User: The target is the phage gp6-like head-tail connector protein.

Target sequence: MAIKDLLTKVSDDDLSMVKLSLRLDTDADDLLLMTLIKAARRDVIGQVGEEIDDFFDDNEIFETAVIIEVSHLYSHREAVSTQQTFEVPMAFYSLINSMKDDYRYQMFLKESDQP

Starting nanobody: EVQLVESGGGLVQPGGSLRLSCAASGRTSRIFAMAWFRQAPGQEREFVAGINLVYDKTLYADSVRGRFTNSRDNSKNTLYLQMNSLRAEDTAVYYCAATVRLSRAPNIPLENFDYWGQGTLVTVSS

Predicted complex (target, then binder):
């Protein structure tokens, strides 16, 4: 799946996985959840890198990071304020850093294998 | 990379109105929140008005509520601040700010913003 598709499309399976993670059994917030999934994908991909189009395909670390961030945003959707700070779980940053390390290595391999 | 350029500052009489603009360029699709801050001489930079683009929610500082209106033109990546009923205490350099880190977007404290404009001076004086 191309990065362009990850940033613009949310499959029924993607939505269902997030709803299961949040223990939601209604469709009431589906539009919001699709927005949050796309936003989280954009955030994670933007932090890791956008030049390897299939880097995020079948990537369990990516999928986990997205679910953590969507869960964080959904749980705090009513708490938008100028005073409060809500921290994403530390596991999110560990997953981002792991992907950055892998991404940099894959970029090195890609450049080394150029004709 | 995001670049922010403010405009519209100037000299205005008490009770007057002024409209500030903040034009965003670069990787603007990554912006998850935008805000206006201001700083008067000798004071700390303070929040004025902000918009969370993910939840589509606008917040205002108590000191400007009812007098200032934040709005956005998505087609031009431009944030506006309409300032009405201006007072001498509104005199400050006004800064536009944006964040590209989504995990920080639910809140609009100063440390959550990664990109800042150079500011535009607003002077309210008779």
């Amino acid at each position: 799946m191309a990065i362009k598709d990850l940033l613009t499309k949310v499959s029924d399976d993607d939505l269902s996985m997030v709803k299961l993670s949040l223990r939601l059994d209604t469709d009431a917030d589906d539009l919001l959840l699709m927005t949050l999934i796309k936003a989280a994908r954009r955030d994670v991909i933007g932090q890791v890198g956008e030049e390897i189009d299939d880097f995020f395909d079948d990537n369990e670390i990516f999928e986990t990071a997205v679910i953590i961030e969507v869960s964080h945003l959904y749980s705090h959707r009513e708490a938008v304020s100028t005073q409060q700070t809500f921290e994403v779980p530390m596991a999110f940053y560990s997953l981002i850093n792991s992907m950055k390390d892998d991404y940099r290595y894959q970029m090195f391999l890609k450049e080394s294998d150029q004709p | 990379e995001v670049q922010l350029v403010e405009s519209g500052g100037g000299l205005v009489q008490p009770g007057g109105s002024l409209r500030l603009s903040c034009a965003a360029s670069g990787r603007t699709s990554r912006i998850f929140a935008m805000a206006w801050f201001r700083q008067a001489p000798g004071q700390e930079r303070e929040f004025v008005a902000g918009i969370n683009l993910v939840y589509d929610k606008t917040l205002y500082a108590d000191s400007v509520r009812g007098r200032f209106t934040n709005s956005r033109d998505n087609s031009k990546n431009t944030l506006y601040l309409q300032m009405n009923s201006l007072r001498a205490e509104d005199t400050a350099v006004y800064y536009c700010a944006a964040t590209v880190r989504l995990s920080r977007a639910p809140n609009i404290p100063l440390e959550n913003f990664d990109y800042w404009g150079q500011g535009t001076l607003v002077t309210v004086s008779s």

Model: Every structure and effect discussed here comes from a computed prediction of the interface, not from measurement.

User: Numbering each chain sequentially, does S29A/R30G/L59V in the nanobody weaken or strengthen binding?

Model: It weakens predicted binding. In the starting design, our reference, Ser29 in CDR1 grazes target Arg42, Arg30 hydrogen-bonds to the backbone of target Gly46, and Leu59 in CDR2 rests on target Val80 and Ser81. The variant has no reliable placement. A shorter valine may fall short of that target loop, but its effect is not isolated.

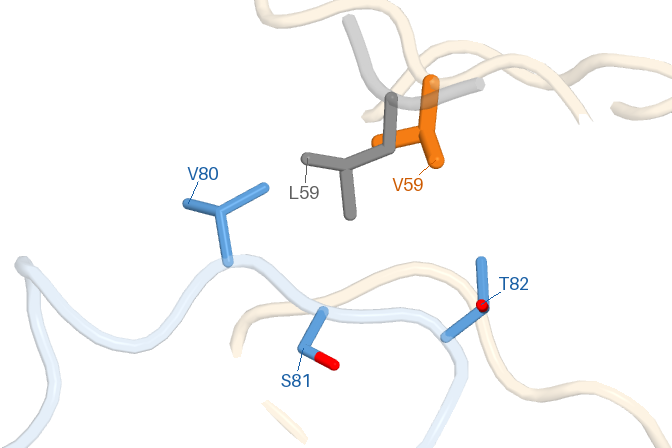
L59V is shown beside target Val80, Ser81 and Thr82, with the old side chain gray, the new one orange and target residues blue. The close-ups each come from a single predicted structure, whose polar contacts are dashed; some don't hold up in repeat predictions, and the text doesn't count them.

User: Does L102Y/S103E tend to improve or spoil binding?

Model: It is predicted to spoil it badly. Leu102 in CDR3 nestles among the target's helical residues Ala39, Ala40, Asp43, Glu69 and Leu73, while the backbone of binder Ser103 hydrogen-bonds to that same Glu69. No dependable complex emerges afterwards. Tyrosine may be too bulky here, and glutamate may be repelled by the acidic neighbours.

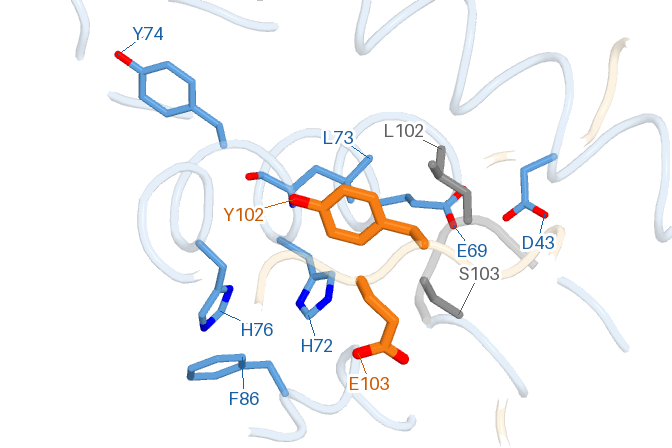
L102Y/S103E is overlaid on the reference pose near target Asp43, Glu69 and Leu73.

User: Is L102Y/E111Q a help, a hindrance or neither?

Model: A large hindrance to predicted binding, leaving the docking uncertain. Glu111 in CDR3 only brushes target Thr85 in the reference, so removing its charge seems the smaller change. Suspicion falls again on tyrosine crowding the leucine's site.

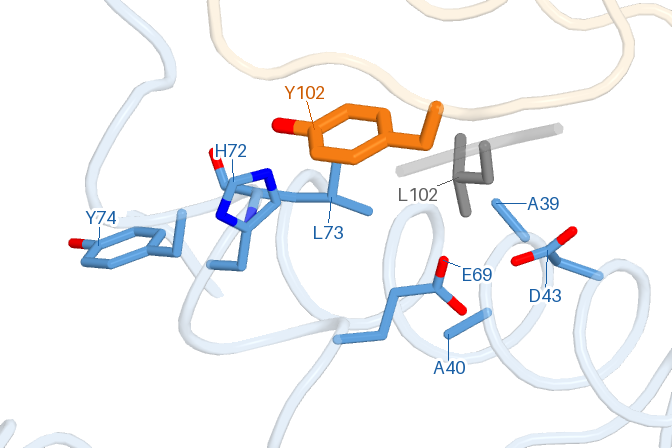
L102Y is overlaid on the reference pose among target Ala39, Ala40, Asp43, Glu69 and Leu73.

User: Evaluate Y55K/R101K: better binder, worse or equivalent?

Model: A far worse binder, as modelled. Tyr55 in CDR2 lies against target Leu73, Arg77 and Val80 and hydrogen-bonds to the Leu73 backbone, whereas Arg101 in CDR3 has no steady partner. The new contacts are unresolved, but Lys55 plausibly gives up the ring's packing and brings positive charge near target Arg77.

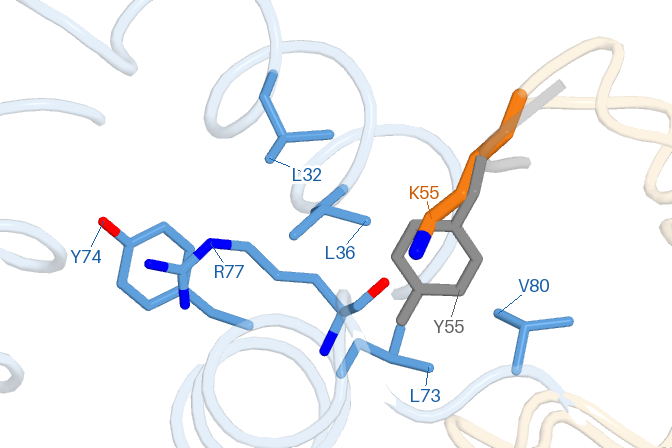
Y55K is overlaid on the reference pose near target Leu73, Arg77 and Val80.

User: How does Y55N/L59D/L102E affect the bound state?

Model: It is predicted to be greatly destabilised, with no clear binding orientation. Three binder side chains that cover nonpolar target surface, including Ala39, Leu73 and Val80, become polar or charged. Burying such groups costs favourable interactions with water, which may explain the loss.

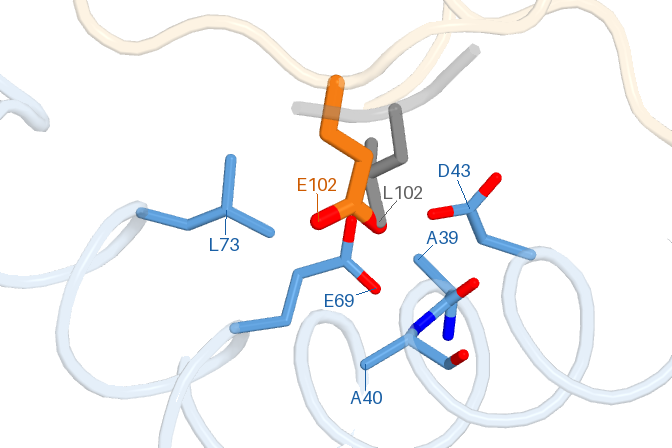
L102E is overlaid on the reference pose beside target Asp43, Glu69 and Leu73.

User: Any binding penalty from Y55T/L102D?

Model: Yes, a large predicted penalty, and no trustworthy pose. Threonine probably cannot span the binder tyrosine's reach across target Leu73, Arg77 and Val80. Aspartate is close to leucine in size but would put negative charge beside target Asp43 and Glu69.

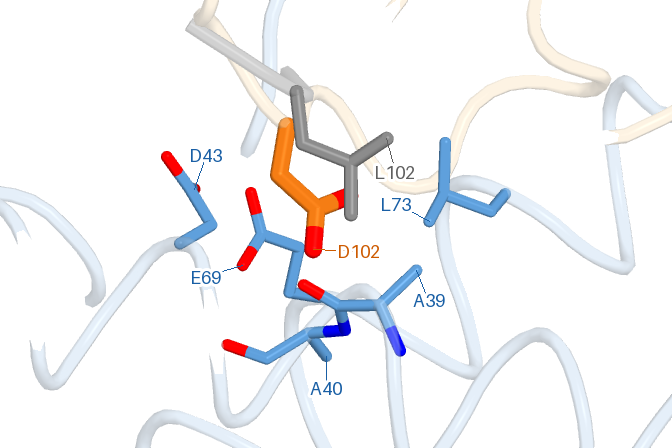
L102D is overlaid on the reference pose beside target Ala39, Asp43 and Glu69.

User: Does L59A/I108V weaken or strengthen binding?

Model: It weakens it, according to the prediction. In the reference, Leu59 covers target Val80 and Ser81, and Ile108 in CDR3 pairs backbone to backbone with that serine. The trimmed design has no settled placement. Valine can still form backbone hydrogen bonds, so lost side-chain bulk is the likelier cause.

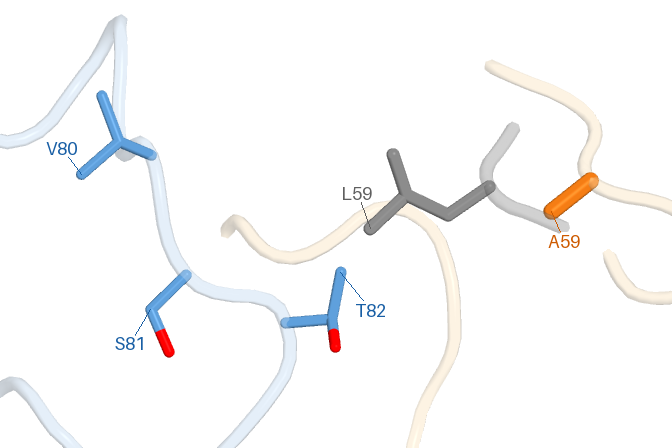
L59A is shown beside target Val80, Ser81 and Thr82.

User: Would R27K/Y55D improve or spoil binding?

Model: It is expected to spoil it. Arg27 in CDR1 forms a salt bridge with target Glu50, which lysine could in principle keep. Aspartate at binder position 55 removes the ring lying on target Leu73 and Val80. That looks more damaging, though the variant's pose is too uncertain to tell.

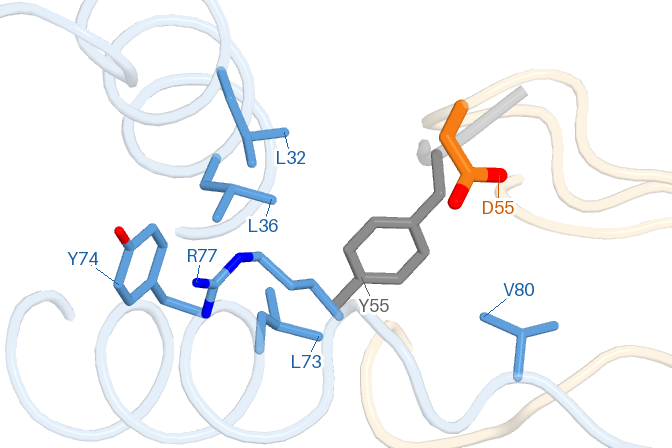
Y55D is overlaid on the reference pose near target Leu73, Arg77 and Val80.

User: What is your verdict on R30I/Y55R: help, hindrance or neither?

Model: A major hindrance in the prediction, with no convincing complex. Isoleucine's side chain cannot reproduce the hydrogen bond from binder Arg30 to target Gly46. Arginine replacing binder Tyr55, like lysine earlier, may be repelled by target Arg77.

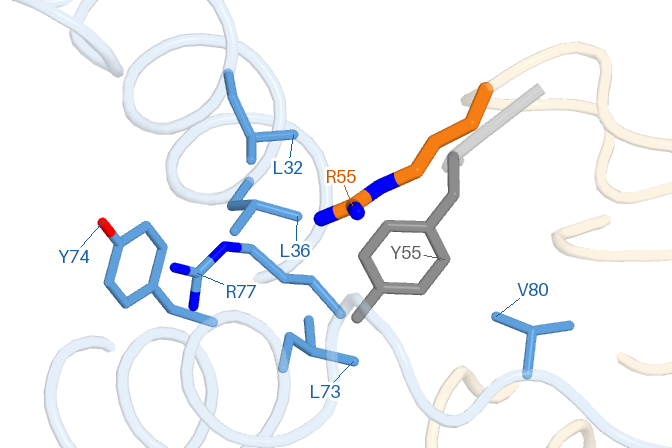
Y55R is overlaid on the reference pose near target Leu73, Arg77 and Val80.

User: Does P106L/P109I make a better, worse or equivalent binder?

Model: A far better predicted binder, and it becomes the reference. In CDR3, Leu106 keeps the proline's backbone hydrogen bond with target Ser81, though not its packing on target Leu73. Where Pro109 only skimmed target Thr82 and Thr85, Ile109 lies along target Thr82, Gln83 and Gln84.

Elsewhere, binder Asn52, Tyr55 and Arg101 gain contact with target Val80, Leu32 and Gln47 respectively, while binder Asn107 loses its hydrogen bond to target Gln84 and its packing on Thr85. Removing two rigid prolines may let CDR3 fit the target loop better, but neither substitution can be credited alone.

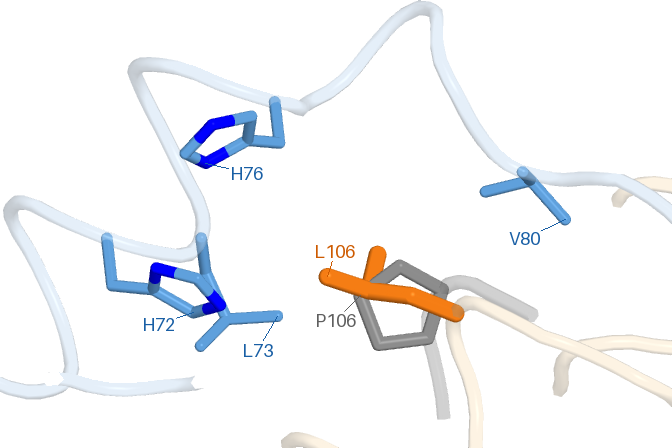
P106L is shown with target His72, Leu73, His76 and Val80.

User: How would you characterise the impact of S29G/L102Y/S103Y on the bound state?

Model: The modelled bound state is strongly destabilised. Binder Ser29 makes only glancing contact with target Arg42, but Leu102 still sits between the target helices and Ser103 touches target Val88. The variant cannot be placed with confidence; two adjacent tyrosines probably overfill this space.

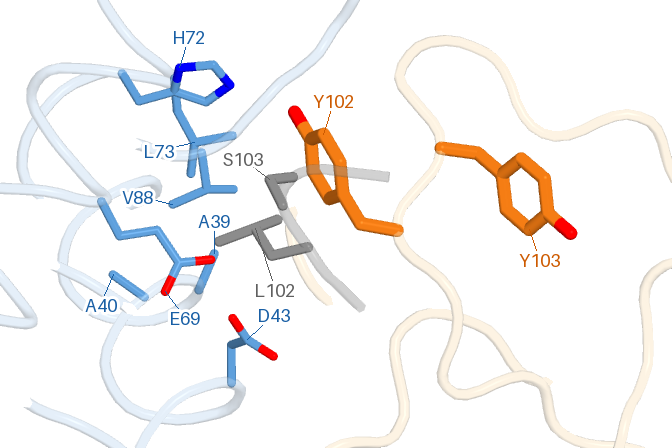
L102Y/S103Y is shown with target Asp43, Glu69, Leu73 and Val88.

User: Is there a binding penalty from R101D/L102F?

Model: Yes, a heavy one is predicted, and the new contacts are unclear. The first substitution shortens and reverses the charge of a side chain resting on target Gln47. The second keeps binder position 102 hydrophobic, so, together with the tyrosine designs, it suggests that the site by target Ala39 and Leu73 is selective for shape too.

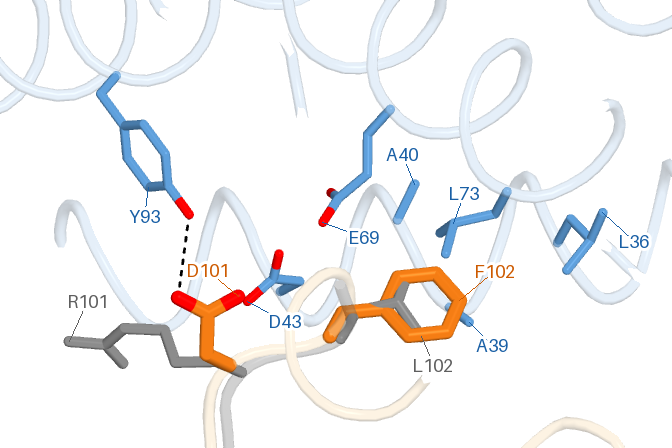
R101D/L102F is shown with target Ala39, Asp43, Glu69 and Leu73.

User: Does Y55L/N107S/F113M weaken or strengthen binding?

Model: It strengthens predicted binding, and all three substitutions join the reference. Binder Tyr55 touched target Leu32, Leu36, Arg77 and Val80 and hydrogen-bonded to Leu73; Leu55 keeps only the Arg77 contact. Binder Ser107 retains the asparagine's hydrogen bonds to target Thr85 and the Gln83 backbone and adds one to the Thr85 backbone, while giving up the Ser81 bond and packing on Gln83 and Gln84.

Neither residue at CDR3 position 113 steadily touches the target. The compact serine may suit the target loop, but the contacts do not fully explain the gain.

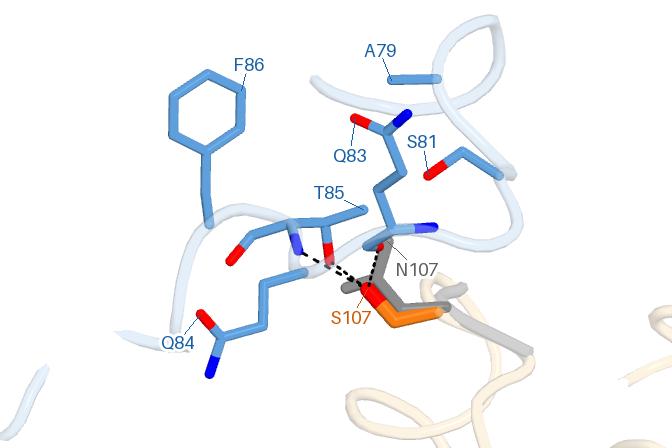
N107S is shown with target Ser81, Gln83, Gln84 and Thr85.

User: Does L55M/I109L tend to improve or spoil binding?

Model: It spoils computed binding severely. In the reference, Leu55 leans on target Arg77, and Ile109 on target Thr82, Gln83 and Gln84. Both replacements stay hydrophobic, yet no reliable pose remains. Methionine's flexibility or leucine's different branching might be responsible.

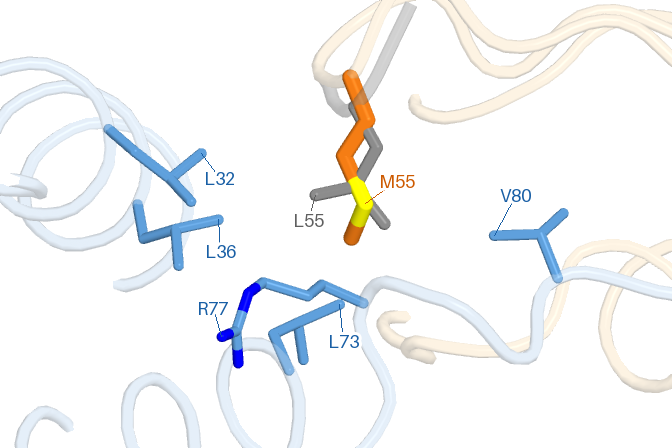
L55M is overlaid on the reference pose near target Leu73, Arg77 and Val80.

User: Is N52V/S107T/I108V a help, a hindrance or neither?

Model: A large predicted hindrance. In CDR2, Val52 only grazes target Val80, where asparagine sat snugly. Binder Thr107 loses the serine's hydrogen bonds and scarcely reaches target Thr85, and Val108 loses the backbone pairing with target Ser81. Binder Lys57 and Leu59 also slip off target Val80 and Thr82 respectively. New branching near the backbone at positions 52 and 107 may disturb the fit along this loop.

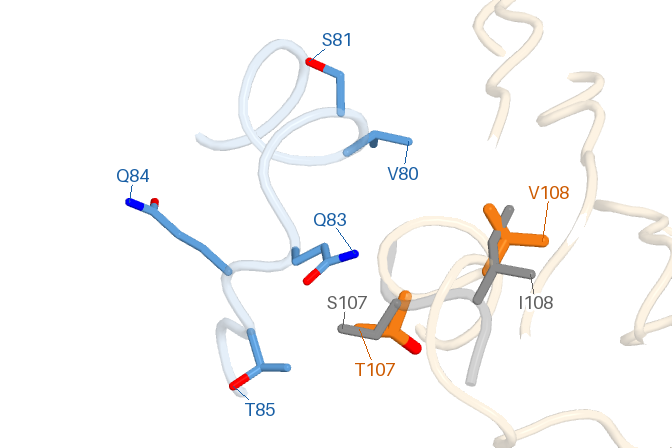
S107T/I108V is shown with target Val80, Ser81, Gln83 and Thr85.

User: Evaluate R30T/T99I: better binder, worse or equivalent?

Model: A better binder by prediction, so it becomes the reference. Thr30 drops the arginine's contact with target Gly46, and CDR3 position 99 has no steady target contact before or after. Binder Leu102 gains a backbone hydrogen bond to target Asp43, and Leu106 now meets target His76 and Phe86. Binder Ser103 leaves target Val88, and Ser107 loses its bonds to the target's Gln83 and Thr85 backbones. The benefit seems indirect, perhaps a shift in how CDR3 sits.

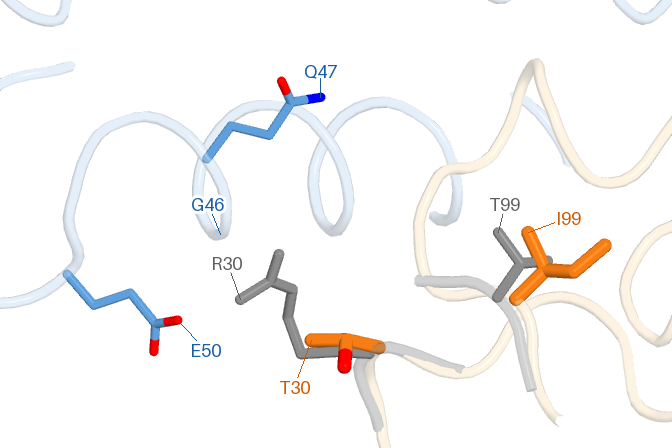
R30T/T99I is shown with target Gly46, Gln47 and Glu50.

User: Which design is best overall?

Model: The one carrying R30T/Y55L/T99I/P106L/N107S/P109I/F113M. It is predicted to bind far better than the start, with a confidently modelled interface.

Its sequence: EVQLVESGGGLVQPGGSLRLSCAASGRTSTIFAMAWFRQAPGQEREFVAGINLVLDKTLYADSVRGRFTNSRDNSKNTLYLQMNSLRAEDTAVYYCAAIVRLSRALSIILENMDYWGQGTLVTVSS

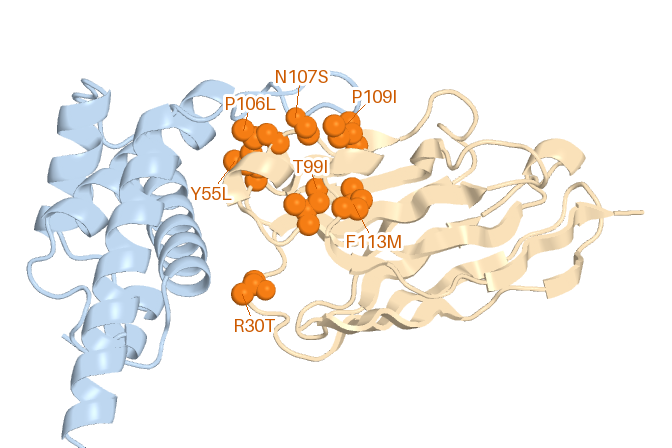
The whole final complex shows the target in pale blue and the binder in pale orange, with side chains that differ from the start as orange spheres.

User: What does this target want from a binder?

Model: The predictions favour leucine at binder position 102, among target Ala39, Ala40, Asp43, Glu69 and Leu73. They also favour a CDR3 that follows the target loop from Val80 to Phe86, with aliphatic Leu106 and Ile108 pairing their backbones with target Ser81, a small polar Ser107 bonding to the target's Gln84 backbone, and Ile109 against target Thr82.

Around this core, binder Phe32 covers target Ala39, Arg42 and Asp43, Leu55 meets target Arg77, and framework Phe47, with Asn52 and Leu59, holds target Val80 to Thr82. Binder Arg27 and Lys57 supply positive partners for target Glu50 and Glu78.

The predictions disfavour designs with aromatic or acidic residues at binder position 102, charged or small polar ones at 55, or shorter ones at 59 and 108, and even conservative swaps along the target loop can be costly. Because the substitutions all come in groups, each single-position preference remains an inference.